Nanobody replacements against a DUF3467 domain-containing protein

The target is a DUF3467 domain-containing protein: MIDPKKINMNELPKKFVDGAIGAYGREFFSFALTSGNTLDSYSSTPRIMKSIALWMMKQIENYEKQFGEIDMSPPKVISPIQASDLDKPGEGKS

The starting binder is a nanobody, numbered sequentially along its chain: QVQLQESGGGLVQPGGSLRLSCAASGRTISNDAVSWFRQAPGKEREFVAVAFWLRGRIFYADSVQGRFTVSRDDAKNTVYLQMNSLKPEDTAVYYCAIGEEQGGFAFITYWGQGTQVTVSA

Predicted structure:
Amino acid sequence: MIDPKKINMNELPKKFVDGAIGAYGREFFSFALTSGNTLDSYSSTPRIMKSIALWMMKQIENYEKQFGEIDMSPPKVISPIQASDLDKPGEGKS
Amino acid sequence: QVQLQESGGGLVQPGGSLRLSCAASGRTISNDAVSWFRQAPGKEREFVAVAFWLRGRIFYADSVQGRFTVSRDDAKNTVYLQMNSLKPEDTAVYYCAIGEEQGGFAFITYWGQGTQVTVSA
Repeated sequence: MIDPKKINMNELPKKFVDGAIGAYGREFFSFALTSGNTLDSYSSTPRIMKSIALWMMKQIENYEKQFGEIDMSPPKVISPIQASDLDKPGEGKS
Repeated sequence: QVQLQESGGGLVQPGGSLRLSCAASGRTISNDAVSWFRQAPGKEREFVAVAFWLRGRIFYADSVQGRFTVSRDDAKNTVYLQMNSLKPEDTAVYYCAIGEEQGGFAFITYWGQGTQVTVSA
């Protein structure tokens, strides 16, 4: 089905992933990867999602054996956007 | 335990505005990412907006960019979706969803029951 000679991996766009958001229901996982100001969204089954996670874990294990443990220390907290940039909902009714 | 209650939906004419509210109880939202989703009849649920508050980043779907704005009020433990320049294609049930934000990652776990927005003449 896929013709490998038609896919040039160097011509595929690369996006730097800097974060993600994920959610799930019983039958599907939905997630998106962030890159700067863009999101790319994906859907998968729980089985496929677990397989992706295990594959990633194995790649990370190999990386750490070669280069040492990845530092997962928490970064400094970045202040969130404050709700004061919106008017409050009215308490009373008109 | 954790409950999200959306409000502010309704019927509005094209070009109109609505402000949806999502009040959270049972959990403080200050460290949560917040997302809005919508589902039109016969369609899959789609992403509308997500705010990574700790990282200070807000993402919008292309179809709503420039028209919708997410904000929150920490004192009221409430998230808002301001919807301007509404179009018939914005007609859907809108859901707020929240979950832990950690290091640029959001784990959406809690969902509201949804509020209907209908845009028609």

The site centers on target strand D18 to Y24. In the binder's CDR3 loop, G104, A106 and I108 pair their backbone with target A20 and G22 through hydrogen bonds, while F105 covers target G19 and A20. In CDR2, V50 and F52 meet target I21, and F59 lies over target T34 and N37 to L39. Framework residue F47 also rests on target L39. All structures and binding effects here are a model's estimates, not measurements.

The S35N/F52A/R55L mutant is predicted to be far less able to bind than the starting design. Binder F52 loses the ring that lay against target A20, I21 and T34, whereas S35 and R55 only grazed the target. Lost packing is a plausible cause, but the mutant cannot be placed reliably, so its contacts are unknown.

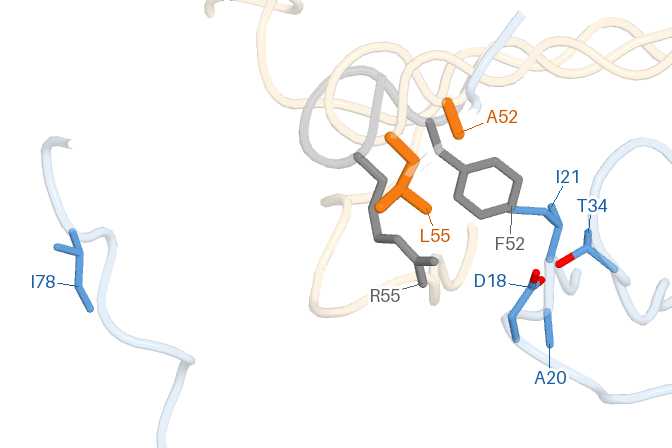
R55L and F52A near target D18, A20, I21 and T34, with old side chains gray, new ones orange and target residues blue. Throughout, dashed lines are the polar contacts of just the one model drawn; the text goes by what most predictions agree on, which may be fewer bonds.

Our model suggests that F52N/R57H/F105L greatly hinders recognition. Aromatic rings disappear from both binder positions covering target A20, along with an arginine that brushed target G36. Again no dependable complex emerges, and the starting design stays.

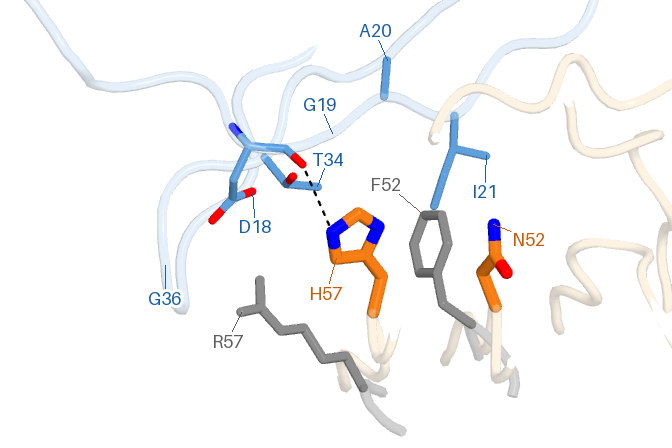
R57H and F52N near target D18 to I21, T34 and G36.

Modelling F59S/G104S suggests better binding. Binder S59 keeps the ring's neighbors and adds a hydrogen bond to the backbone of target G36. Binder S104 keeps its backbone pairing and also bonds to the backbone of target D18. The nanobody shifts, bringing F47 onto target I21, S30 and F31 and drawing F52 off target I21 and T34. Either the new bonds or the new seating may help. Both replacements carry forward.

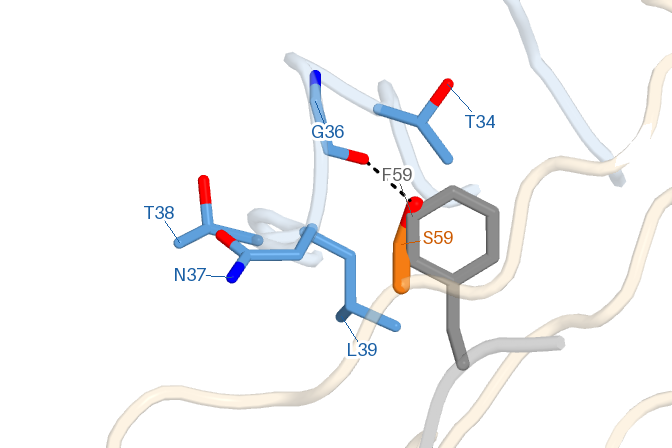
F59S beside target T34 and G36 to L39.

Predicted binding after S35W/V50M/F107M is far worse than that of the best design so far. Binder V50 sat against target I21 and L39, while S35 and F107 skimmed target I21 and G22, respectively. Larger side chains at 35 and 50 may crowd the strand, although there is no trustworthy pose to check.

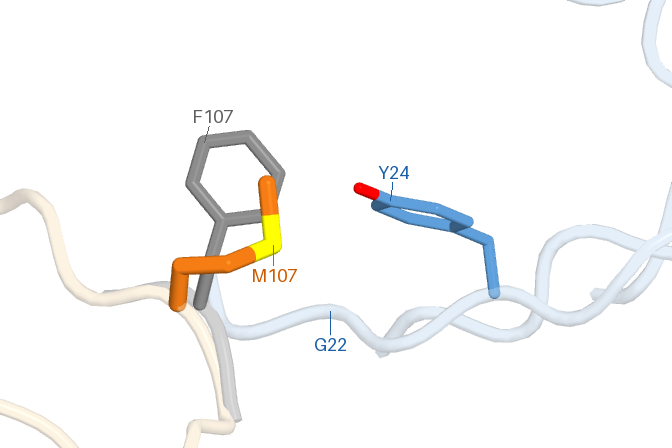
F107M near target G22 and Y24, with the mutant laid onto the earlier design's pose.

Binding after N31G/G103R/F107W is expected to be stronger. Where binder F107 only brushed target G22, the broader tryptophan spreads over target G22, A23, Y24 and F29. Binder R103 reaches the backbone of target M72 and S73 with hydrogen bonds that glycine lacked, while position 31 makes no lasting contact either way. The tryptophan and arginine are both plausible contributors, and all three replacements are kept.

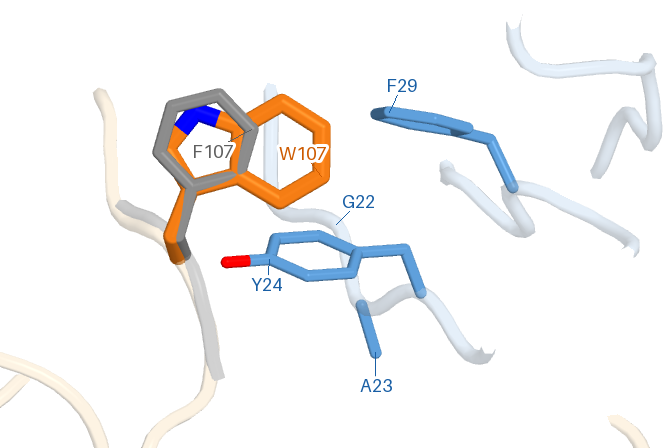
F107W beside target G22, A23, Y24 and F29, with the old binder laid onto the new pose.

The A33L/R55H/F105I mutant is predicted to be much less able to bind. Binder L33 meets target I21 more fully than alanine did, I105 still covers target G19 and A20, and position 55 remains unengaged. These contacts do not explain the drop.

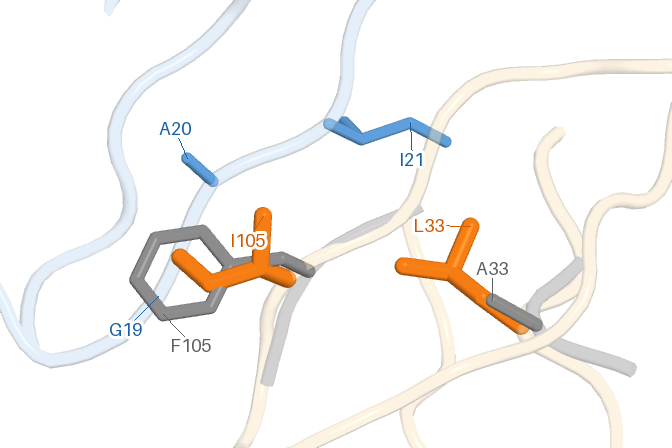
F105I and A33L near target G19, A20 and I21.

Our model suggests that S35E/S104R/W107Q severely impairs recognition. Binder Q107 trades broad aromatic contact for a hydrogen bond to the backbone of target G22, and E35 puts a charge near nonpolar target I21. Binder R103 loses its hydrogen bonds, and F47 leaves target I21. Binder R104 and R55 both engage target D18, apparently without making up the loss.

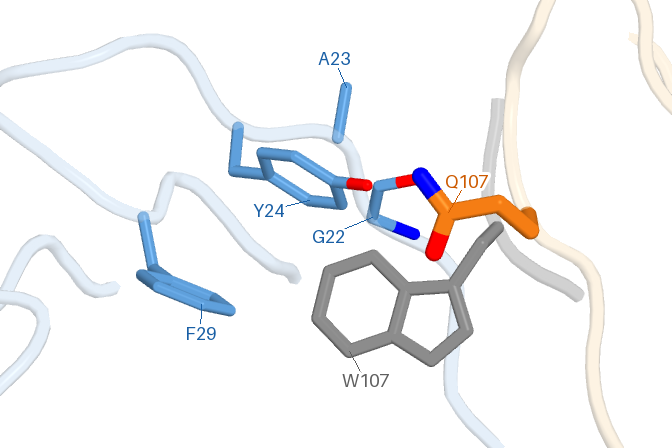
W107Q beside target G22, A23, Y24 and F29.

Modelling L54T/S59Q suggests much poorer binding. Binder position 54 stays out of contact, but Q59 bonds to the backbone of target N37 instead of G36 and loses target T34. The nanobody moves, and although its R57 picks up the bond to target G36, F47 leaves target I21, F31 and A32. The longer glutamine may disturb the seating that serine allows.

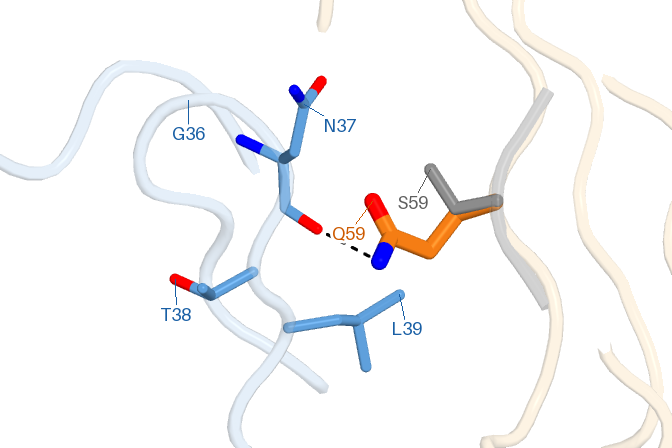
S59Q beside target G36 to L39, with the old binder laid onto the new pose.

Computed binding after F52M/L54M/W107N is worse than that of the best design so far. Binder M52 only grazes target A20, M54 has no steady partner, and N107 keeps just a light touch on target G22. Binder R103 also loses its bond to target S73. Giving up the surface covered by the aromatic rings is the likely cost.

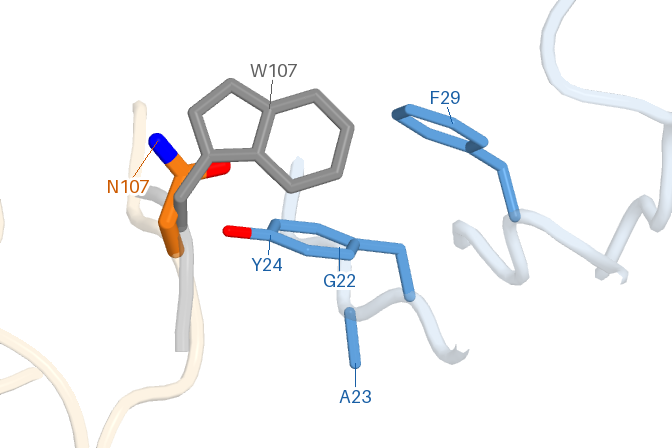
W107N beside target G22, A23, Y24 and F29.

Binding after L54F/S59G/I108L is expected to be weaker. Without a side chain, binder G59 loses the hydrogen bond to target G36 and most of its packing. Binder L108 keeps its backbone pairing but now leans only on target I21, losing target A23. With binder F54 making no steady contact, either loss could be responsible.

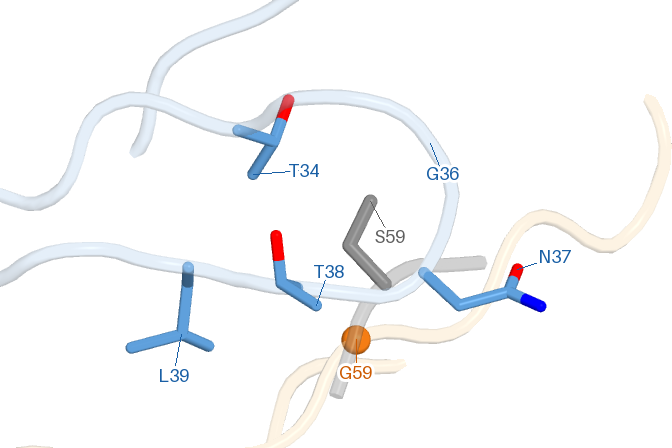
S59G beside target T34 and G36 to L39.

The F52H/R57V/S104Q mutant is predicted to be far less able to bind. Binder R57, which by now forms a salt bridge with target D18, becomes a valine that merely skims target G36 and N37. Binder H52 contacts target I21 instead of A20. Binder Q104 gains contact with target D18 and G19, and R55 takes over the salt bridge, so pairing that charge does not seem sufficient by itself.

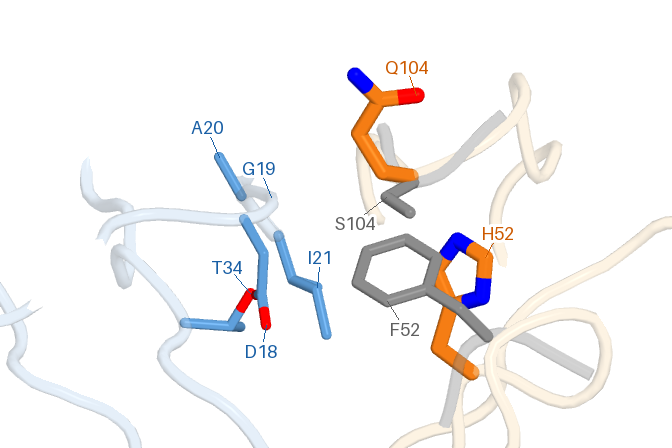
S104Q and F52H near target D18 to I21 and T34.

Our model suggests that W53V/I108V/T109S enhances recognition. The smaller binder V108 retains target I21 and A23 and the backbone bond to target G22, while positions 53 and 109 have no steady contact before or after. The pose adjusts: binder F52 gains target G19 and T34, and R57 settles against target D18, though some packing is lost elsewhere. The trimmed side chains may permit a better fit, but none can be credited alone. All three carry forward.

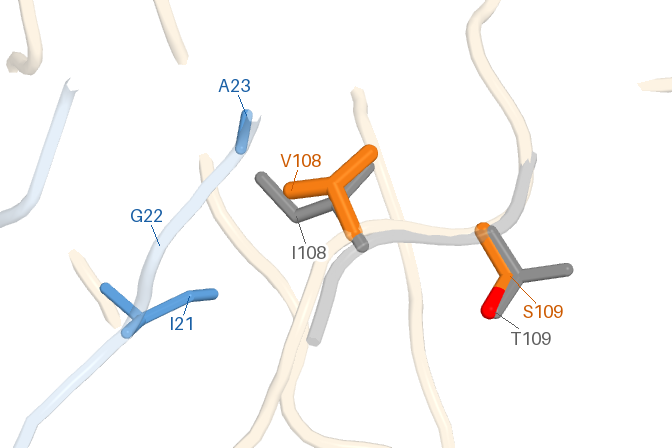
I108V and T109S near target I21, G22 and A23, with the old binder laid onto the new pose.

Modelling S35Q/F52L/V53I suggests far poorer binding. Of the replaced residues, only binder F52 made substantial contact, with target G19, A20 and T34. Leucine may be a poor substitute for a flat ring there, but the model finds no reliable arrangement, and the other replacements could contribute.

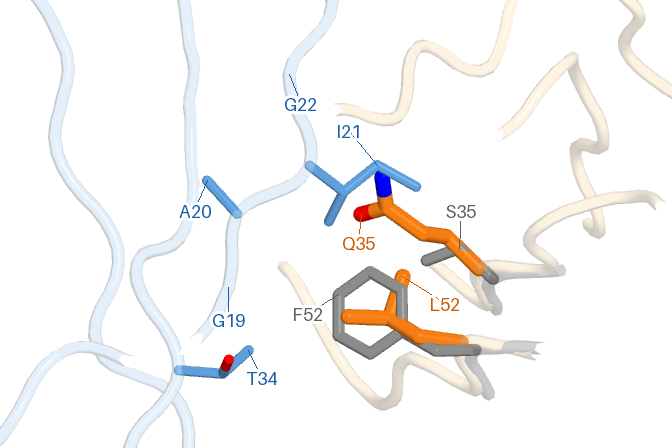
F52L and S35Q near target G19 to G22 and T34, with the mutant laid onto the earlier design's pose.

Predicted binding after G26Q/F105Y/V108H falls far below that of the best design so far. Binder Y105 loses target G19, H108 loses target A23, and F52 comes off target G19 and A20. Binder position 26 stays out of contact. Larger, more polar side chains may fit poorly against these small strand residues.

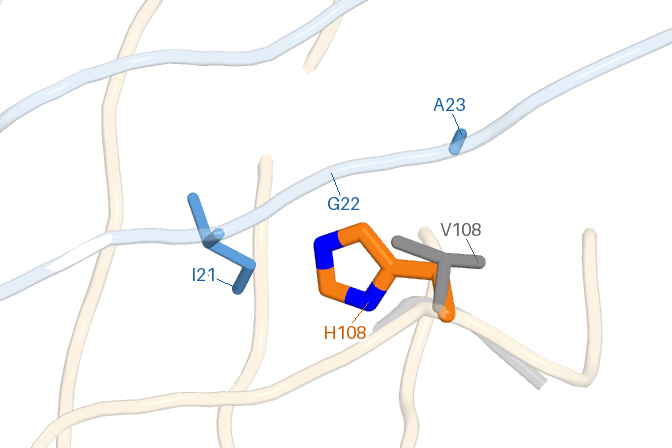
V108H beside target I21, G22 and A23.

Binding after R103L/V108L is expected to be weaker. Binder L103 rests on target P75 but cannot supply arginine's hydrogen bond to target M72. Binder L108 again misses target A23, which valine and isoleucine both reach. Branching close to the backbone may suit this position, though leucine is never tested alone.

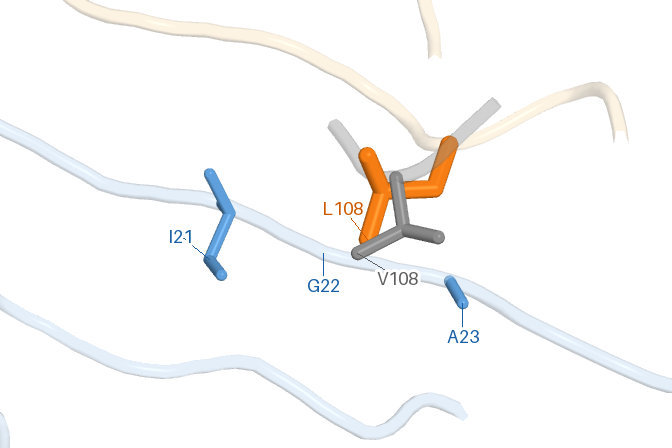
V108L beside target I21, G22 and A23.

The S35F/F105N/W107L mutant is predicted to be much less able to bind. Binder F35 gains packing against target I21, and N105 bonds to the backbone of target A20. However, binder N105 and F52 both lose target G19, and L107 covers only target G22. Lost aromatic coverage probably outweighs the gains.

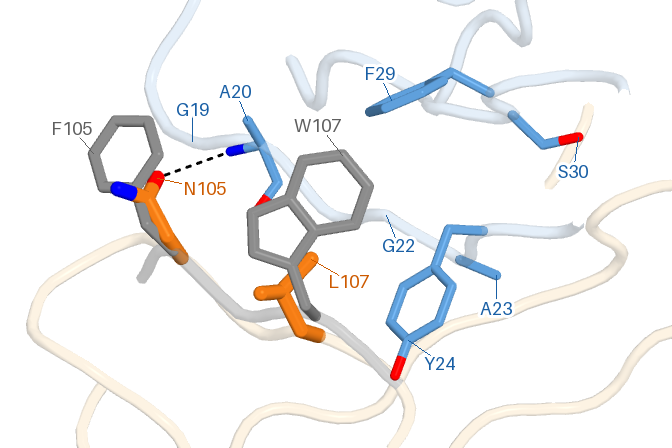
W107L and F105N near target G19, A20, G22 to Y24 and F29.

Our model suggests that S35V/L54E/I58V leaves recognition about the same. Binder V35 gains contact with target I21 as V108 loses it, perhaps an even exchange. Binder E54 has no steady partner, and V58 brushes target G36 and N37 as isoleucine did. These replacements are not kept.

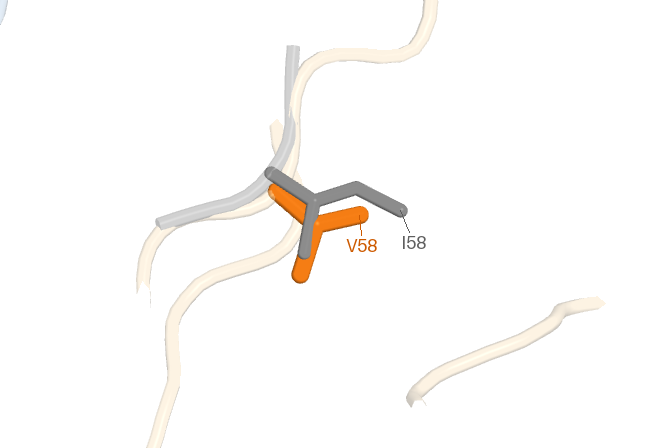
I58V, with no target residue close enough to be drawn.

The best design overall carries N31G/W53V/F59S/G103R/G104S/F107W/I108V/T109S. It is predicted to bind far better than the start, with moderate confidence in the modelled interface.

Its sequence is: QVQLQESGGGLVQPGGSLRLSCAASGRTISGDAVSWFRQAPGKEREFVAVAFVLRGRISYADSVQGRFTVSRDDAKNTVYLQMNSLKPEDTAVYYCAIGEEQRSFAWVSYWGQGTQVTVSA

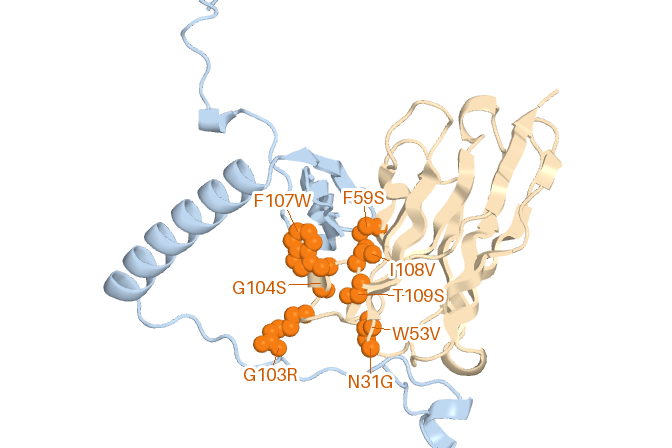
The final complex, with the target pale blue, the binder pale orange and side chains that differ from the start as orange spheres.

Against this target, the predictions favor a binder that pairs its backbone at 104, 106 and 108 with target A20 and G22, then covers that strand with nonpolar side chains. They favor phenylalanine at binder 52 and 105 over target G19 and A20, tryptophan at 107 reaching target Y24 and F29, and valine or isoleucine at 108 spanning target I21 and A23. Binder F47 and V50 complete the packing around target I21. At the edges, the favored binder residues are polar: a small serine at 59 for the backbone of target G36, and arginines at 57 and 103 for the charge of target D18 and the backbone of target M72.

The predictions argue against replacing the aromatics at binder 52, 105 and 107, against glutamine or glycine at 59, and against leucine or histidine at 108. Binder position 35 seems best kept small, as serine or valine. Because every mutant combines replacements, each of these preferences remains an inference.